User: The target is the FAD-binding FR-type domain of nitrate reductase [NADPH] from Phytophthora infestans.

Target sequence: RTKVPIVLISREVVSHDARIFKFALPAKDLRLGLPIGNHVFLYAKINGKTAVRAYTPISSENDEDRGFVSFLIKVYFAGDNPVHPEGGLFSQYLDGLHLGQQIQIKGPLGHFTYY

Starting nanobody, numbered sequentially along the chain: QVQLQESGGGLVQPGGSLRLSCAASGFTVRSSLMSWVRQAPGEGREWVSVIFPGDGRTYYVDSVKGRFTIARDNVKNTLYLLMDSLKSDDTAVYYCAKGEWDEDTGALTYWGQGTQVTVSS

Structure prediction before any mutation:
Amino acid sequence: RTKVPIVLISREVVSHDARIFKFALPAKDLRLGLPIGNHVFLYAKINGKTAVRAYTPISSENDEDRGFVSFLIKVYFAGDNPVHPEGGLFSQYLDGLHLGQQIQIKGPLGHFTYY
Amino acid sequence: QVQLQESGGGLVQPGGSLRLSCAASGFTVRSSLMSWVRQAPGEGREWVSVIFPGDGRTYYVDSVKGRFTIARDNVKNTLYLLMDSLKSDDTAVYYCAKGEWDEDTGALTYWGQGTQVTVSS
Repeated sequence: RTKVPIVLISREVVSHDARIFKFALPAKDLRLGLPIGNHVFLYAKINGKTAVRAYTPISSENDEDRGFVSFLIKVYFAGDNPVHPEGGLFSQYLDGLHLGQQIQIKGPLGHFTYY
Repeated sequence: QVQLQESGGGLVQPGGSLRLSCAASGFTVRSSLMSWVRQAPGEGREWVSVIFPGDGRTYYVDSVKGRFTIARDNVKNTLYLLMDSLKSDDTAVYYCAKGEWDEDTGALTYWGQGTQVTVSS
């Protein structure tokens, strides 16, 4: 229920419009308590307004990735889709983050409250 | 008010060690997201390390893993960066940073003045 900070520590370019964003979590129990398939809410302040989007984390089999949460996200650039010429507000914001910048995350829908 | 004062920089030979300190006032280091960020001459700021509030989970940029350690002294309310095996590429001004989230203004970062680290052969 309480938002917690997460910090962008890597961004992998998968294609021209797809990225894997890897965020560091504040505690190990946040990672261990997240059920597969549930989405979380990511919060950012964009152009002076709070923006919220739900994303489903991707799973990691690798124990070395403990303490992280990763997302495979399509970036919707302005001009790519004539139906939505401005693109995706949140996805473009994520693509513009620098490593070390924070956003906020809130617990999964219908399952847990994070600490 | 939030204040951050870095110290401990200097001139060191490659392979040497330094400990940077960041004395904090106006907030509790243990309860805050704290980072080290560096800026090499002519470069943008590069994130180096972060320590999360509470249990103090730590993360590092790949180029410093195994060489640098972020730590805090909760009694002295001070953040540290212990730097070992220094390389010329580590030459930069090092900043202590406090992250904050505010519902009205979003993410805020408070910066110290920086301390110069020069690794010279």

All structures and outcomes here are computed predictions, plausible but untested by experiment.

Does the nanobody's W101L variant show enhanced affinity over the starting design?

Expert: No, predicted affinity is greatly diminished. In CDR3, W101 rests against target Y43, A44 and Q104. With leucine there is no reliable binding pose, which suggests this surface needs the broad indole ring.

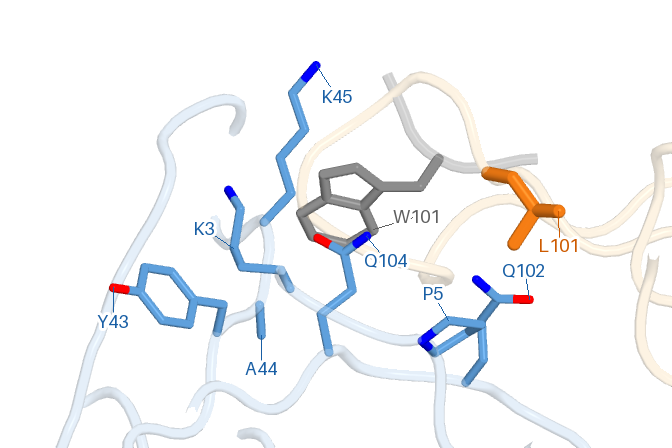
W101L near target Y43, A44 and Q104, with the old side chain gray, the new one orange and target residues blue. In every panel, a dashed line is a polar contact in that particular model; the text follows the consensus of the predictions, so the two can differ.

User: Does F52V+W101T reduce the binder's affinity?

Expert: Yes, modelled affinity drops sharply, and placement becomes uncertain. In CDR2, F52 covers target P5, V7, A24, L25 and P26. Two aromatic rings go at once, so neither mutation can be blamed alone.

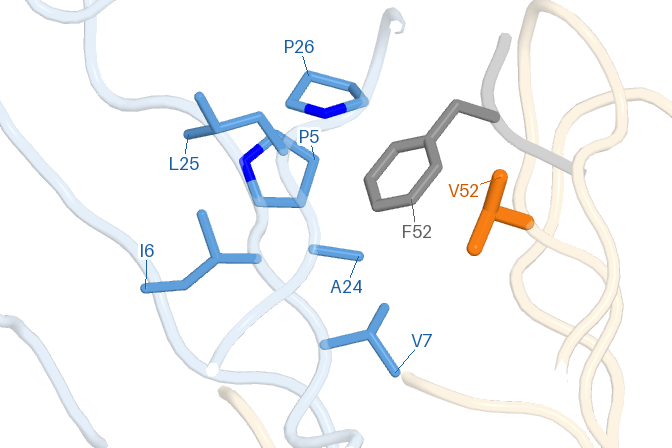
F52V beside target P5, V7 and A24 to P26.

User: Is L33Y+R57K a stronger binder than the parent, or a weaker one?

Expert: Much weaker, as predicted, with no dependable pose. CDR1's L33 touches target V7, while CDR2's R57 lies along target P26 to K28 and hydrogen-bonds to the target's R66 backbone. Tyrosine may crowd the site, or lysine may lack arginine's bonding geometry.

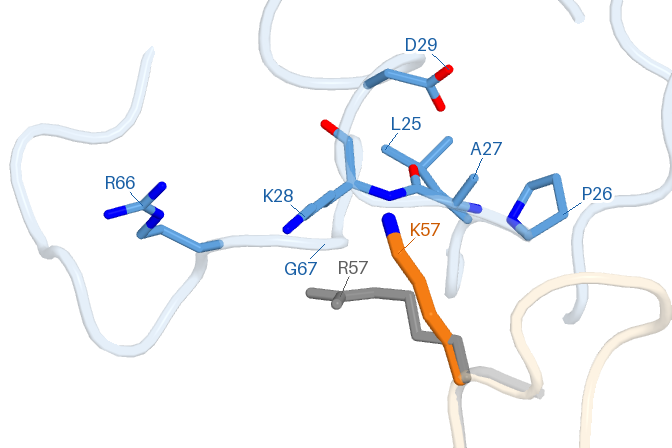
R57K overlaid on the parent's pose, near target P26, K28 and R66.

User: F52L+T105D would impair recognition of the target. True?

Expert: Not true; predicted recognition improves greatly, and this variant becomes the parent. L52 keeps only target V7 from the ring's contacts, and D105 in CDR3 grazes target K45, as threonine does. The pose shifts: binder V50 gains target L99 and G100, framework W47 trades target I9 and G100 for H98, and binder R57 leaves target P26. The smaller leucine may permit better seating, but neither mutation is tried alone.

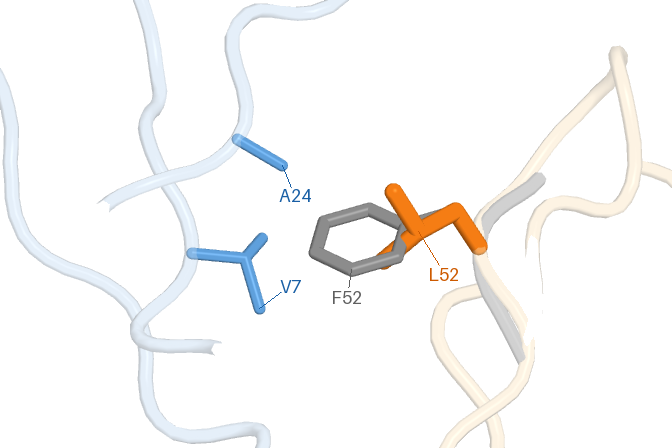
F52L near target V7 and A24, with the old binder overlaid on the new pose.

User: Does L33W+G106Y enhance affinity over this new parent?

Expert: No, computed affinity falls steeply, and no clear pose emerges. In the parent, L33 meets target V7 and CDR3's G106 skims target K45. Either large ring may simply not fit.

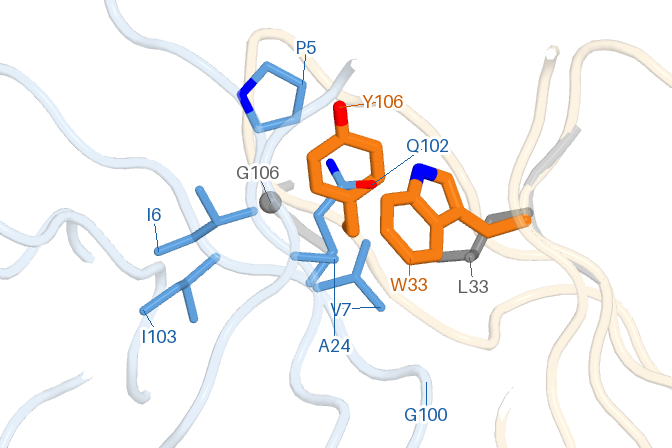
L33W+G106Y overlaid on the parent's pose, with target P5, V7 and Q102.

User: Does L33F+W101L lower affinity?

Expert: Yes, a large decrease is predicted. The parent's W101 now lies across target Q102, I103 and Q104, hydrogen-bonding to Q104; leucine reaches only target P5 and Q104, without that bond. F33 keeps target V7 and adds P5 and Q102, and binder Y59 gains target A24. However, binder W47, V50 and L52 lose target H98, L99 and V7, respectively. The losses apparently outweigh the gains.

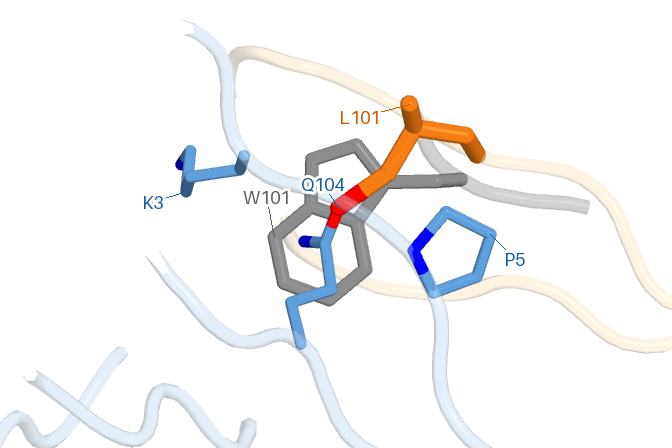
W101L near target K3, P5 and Q104, with the old binder overlaid on the new pose.

User: Which describes R57M better, stronger or weaker than the parent?

Expert: Far weaker in the prediction, without a settled pose. The parent's R57 hydrogen-bonds to the backbone of target L25 and G67 and leans on target K28. Methionine cannot donate those bonds, which probably explains the loss.

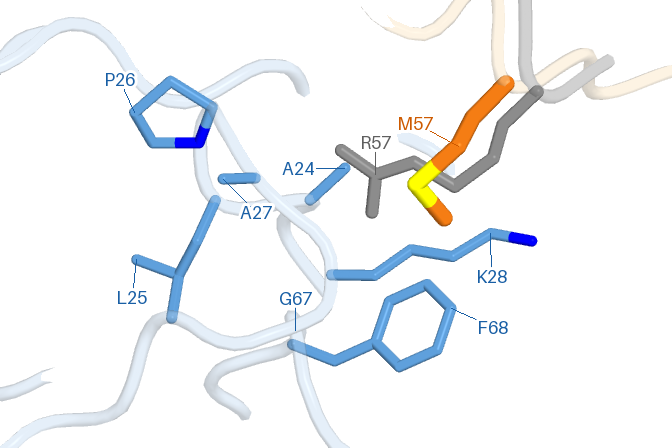
R57M beside target L25, K28 and G67.

User: Y59V+G106D would impair recognition. True?

Expert: True, modelled recognition suffers badly, and docking is uncertain. CDR2's Y59 sits against the hydrophobic target residues I9 and F68. Valine may fall short of them, while aspartate may restrict the binder's loop at G106.

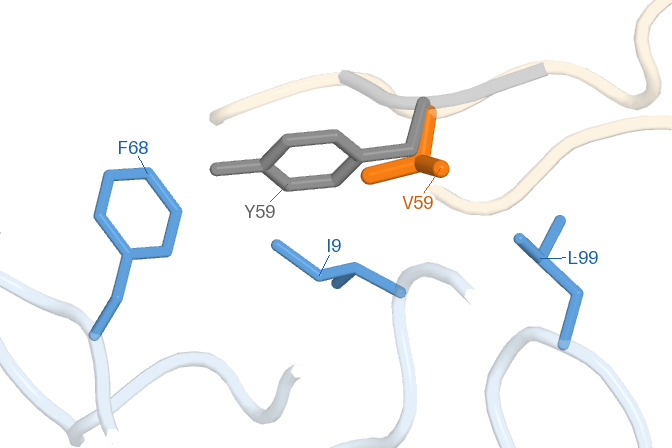
Y59V overlaid on the parent's pose, near target I9, F68 and L99.

User: Does E103Y show enhanced affinity?

Expert: No, expected affinity is much diminished, with no reliable pose. CDR3's E103 only brushes target K45 in this parent, so the contacts don't explain such a large effect.

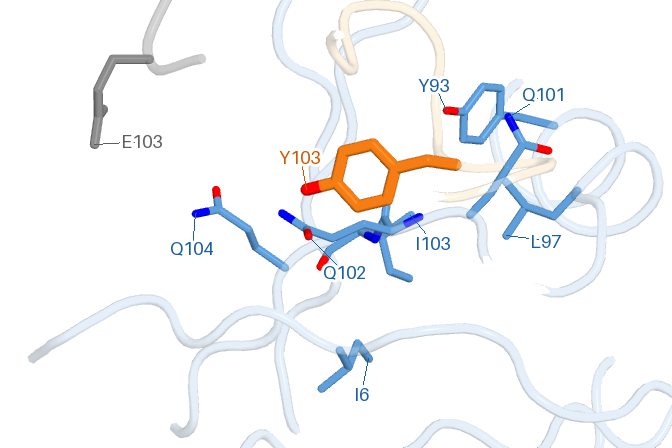
E103Y overlaid on the parent's pose, with target Y93 and Q101 to Q104.

User: Does S35R reduce affinity?

Expert: Yes, predicted affinity decreases. S35 in CDR1 has no consistent target contact. Arginine reaches target G100 and hydrogen-bonds to its backbone, but binder V50 loses target L99. The new bond may not repay the lost hydrophobic packing.

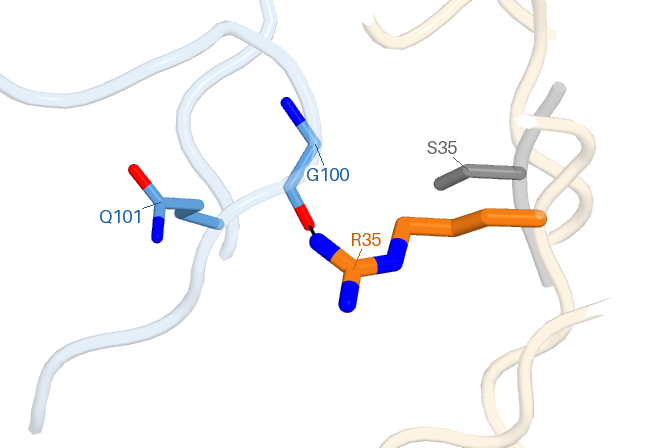
S35R beside target G100 and Q101.

User: Is R57Y a stronger or a weaker binder?

Expert: A much weaker one, as modelled. Tyrosine still touches target K28 but loses both bonds to the target backbone. Binder W47 gains a bond to the backbone of target L99, and binder Y59 gains target A24, yet these seem a poor substitute.

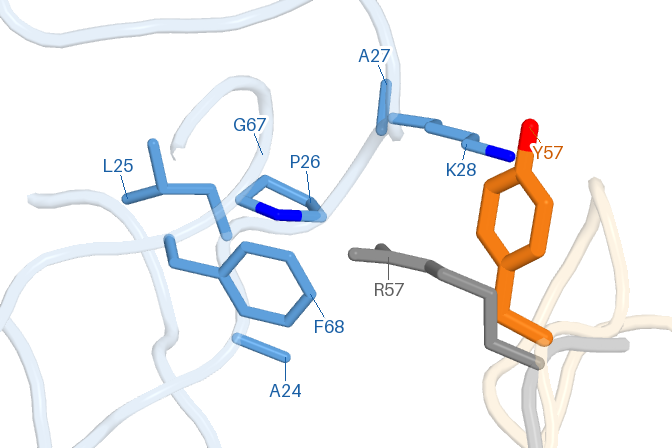
R57Y beside target L25, K28 and G67.

User: D55E would impair recognition. True?

Expert: True, severe impairment is predicted, with no trustworthy pose. CDR2's D55 hydrogen-bonds to the backbone of target K28. Glutamate keeps the charge but adds a carbon, so length probably matters here.

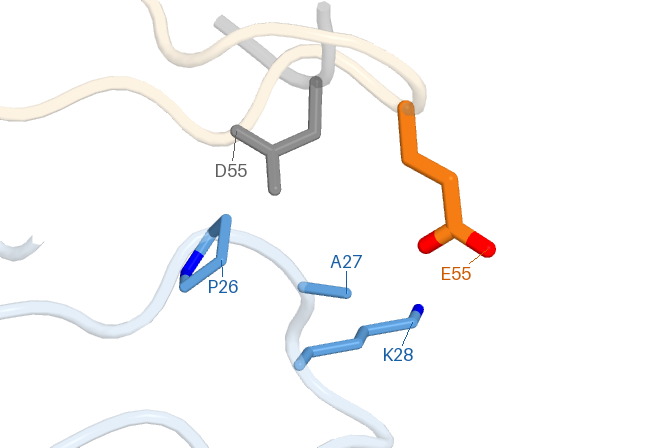
D55E near target P26, A27 and K28.

User: Does D55Y+D104W improve on the parent's affinity?

Expert: No, computed affinity is far lower, and the pose is unresolved. D55Y removes the carboxylate that bonds to target K28. CDR3's D104 bonds to target K45 through its own backbone, which tryptophan might displace. Either could be responsible.

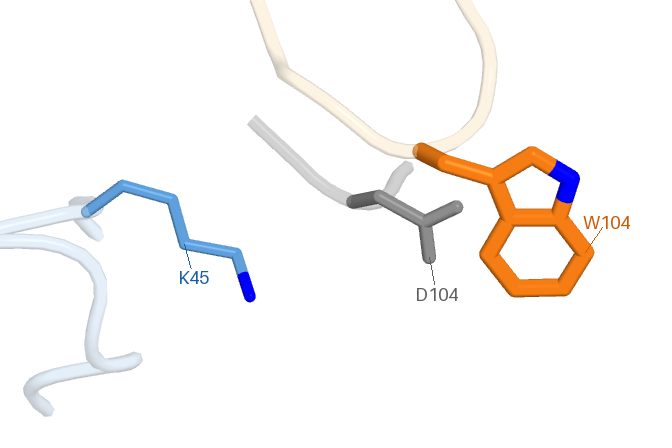
D104W overlaid on the parent's pose, near target K45.

User: Does D55Y+Y59W reduce affinity?

Expert: Yes, heavily, in the prediction, and no convincing pose remains. The binder's D55 is lost again, and tryptophan may be too wide for target I9 and F68, though the two effects can't be separated.

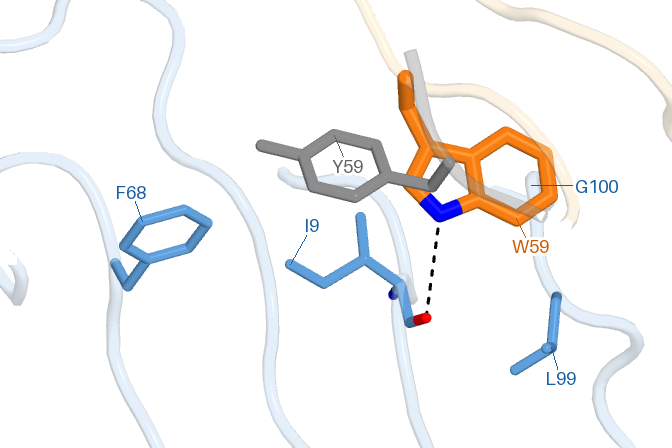
Y59W beside target I9, F68 and L99.

User: Which better describes A107Q, a stronger binder or a weaker one?

Expert: A stronger binder, as predicted, and it becomes the parent. In CDR3, A107 hardly reaches target Q102. Glutamine lies against target Q101 and Q102 and hydrogen-bonds to both the backbone and side chain of Q102. Its longer reach and amide group appear to suit this polar strand.

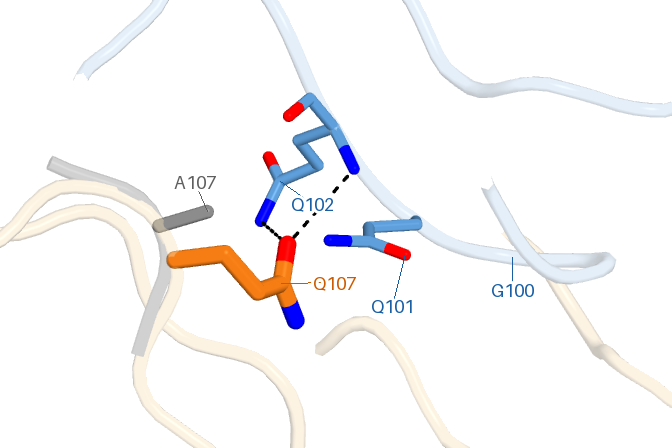
A107Q beside target G100, Q101 and Q102.

User: E103A would impair recognition. True?

Expert: True, modelled recognition is strongly impaired. In this parent, the E103 backbone bonds to target K45; with alanine it bonds to target Q104 instead. Binder D55 loses its bond to target K28, and binder Q107 loses its bond to the side chain of target Q102. Glutamate may therefore help position the binder.

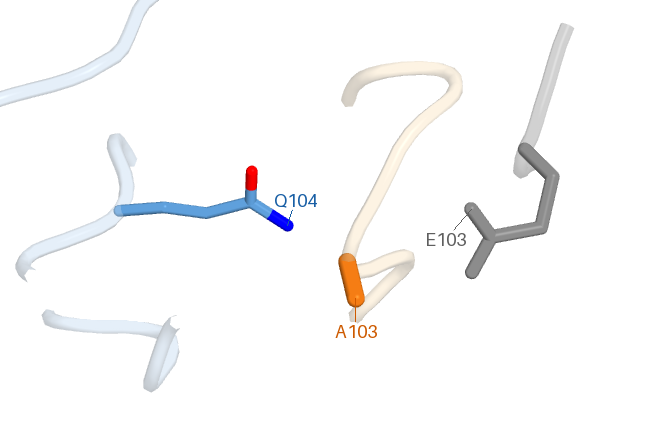
E103A near target Q104, with the old binder overlaid on the new pose.

User: Does E103N show enhanced affinity?

Expert: No, predicted affinity is greatly diminished, and placement is unclear. Asparagine could in principle keep the backbone bond to target K45. Like tyrosine and alanine, though, it removes the negative charge, which may matter near that lysine.

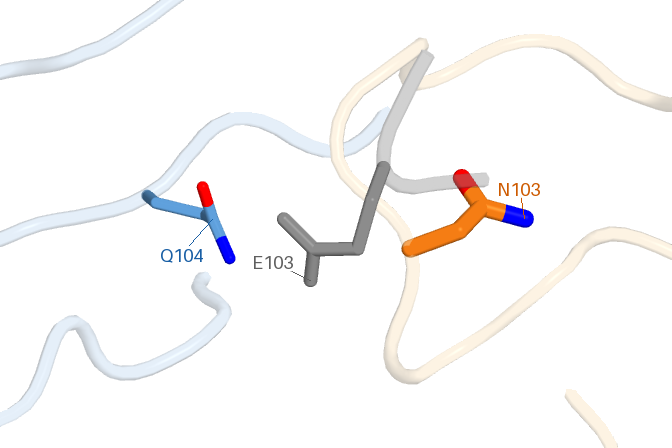
E103N overlaid on the parent's pose, near target Q104.

User: Does Q107V lower affinity?

Expert: Yes, computed affinity falls a long way. Valine only skims target Y93, Q101 and Q102, and both hydrogen bonds vanish. That loss likely dominates, even though binder W101 gains target A44.

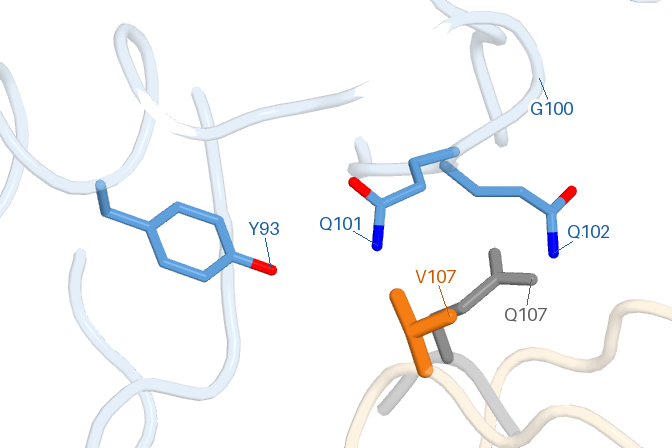
Q107V beside target Y93, Q101 and Q102.

User: Is L52Y+G106E stronger or weaker than the parent?

Expert: It is expected to be far weaker, with no well-defined pose. Tyrosine puts a ring back where binder L52 meets target V7, and glutamate adds bulk and charge near target K45. Either might upset the fit.

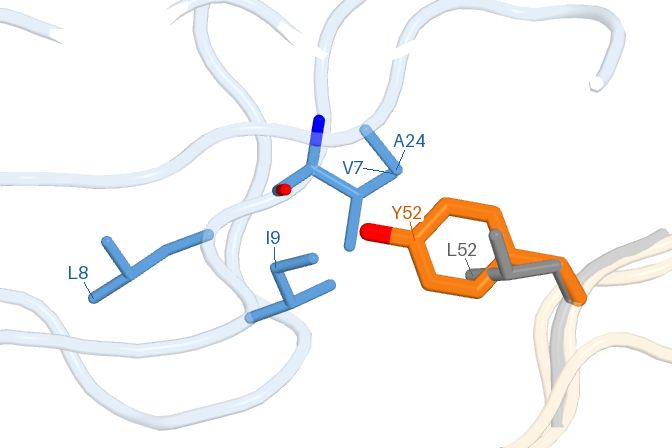
L52Y overlaid on the parent's pose, near target V7, I9 and A24.

User: Which design is best overall, and what does this target want?

Expert: The best is F52L+T105D+A107Q, predicted to bind far better than the start, with moderate confidence in its interface.

Its sequence: QVQLQESGGGLVQPGGSLRLSCAASGFTVRSSLMSWVRQAPGEGREWVSVILPGDGRTYYVDSVKGRFTIARDNVKNTLYLLMDSLKSDDTAVYYCAKGEWDEDDGQLTYWGQGTQVTVSS

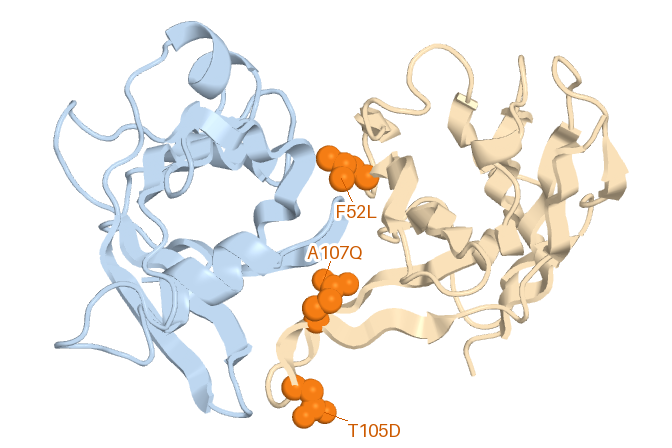
The final complex, with the target pale blue, the binder pale orange and the side chains of F52L+T105D+A107Q as orange spheres.

The predictions favor hydrophobic packing combined with well-placed hydrogen bonds. Binder L33 and L52 supply medium-sized aliphatic side chains against target V7. Binder Y59 sets a ring against target I9 and F68, binder W47 and V50 cover target H98 to G100, and binder W101 spreads a large aromatic surface over target Q102 to Q104.

Among polar binder residues, they favor the short D55 for the backbone of target K28, the guanidinium of R57 for the backbone of target L25 and G67, the acidic E103 near target K45, and the amide of Q107 for target Q102.

They disfavor shrinking binder W101, placing arginine at 35, or replacing those polar residues, even as mildly as D55E. Rings at binder positions 33 and 52, and replacements of Y59, D104 or G106, also look unfavorable, though that evidence comes only from paired mutations.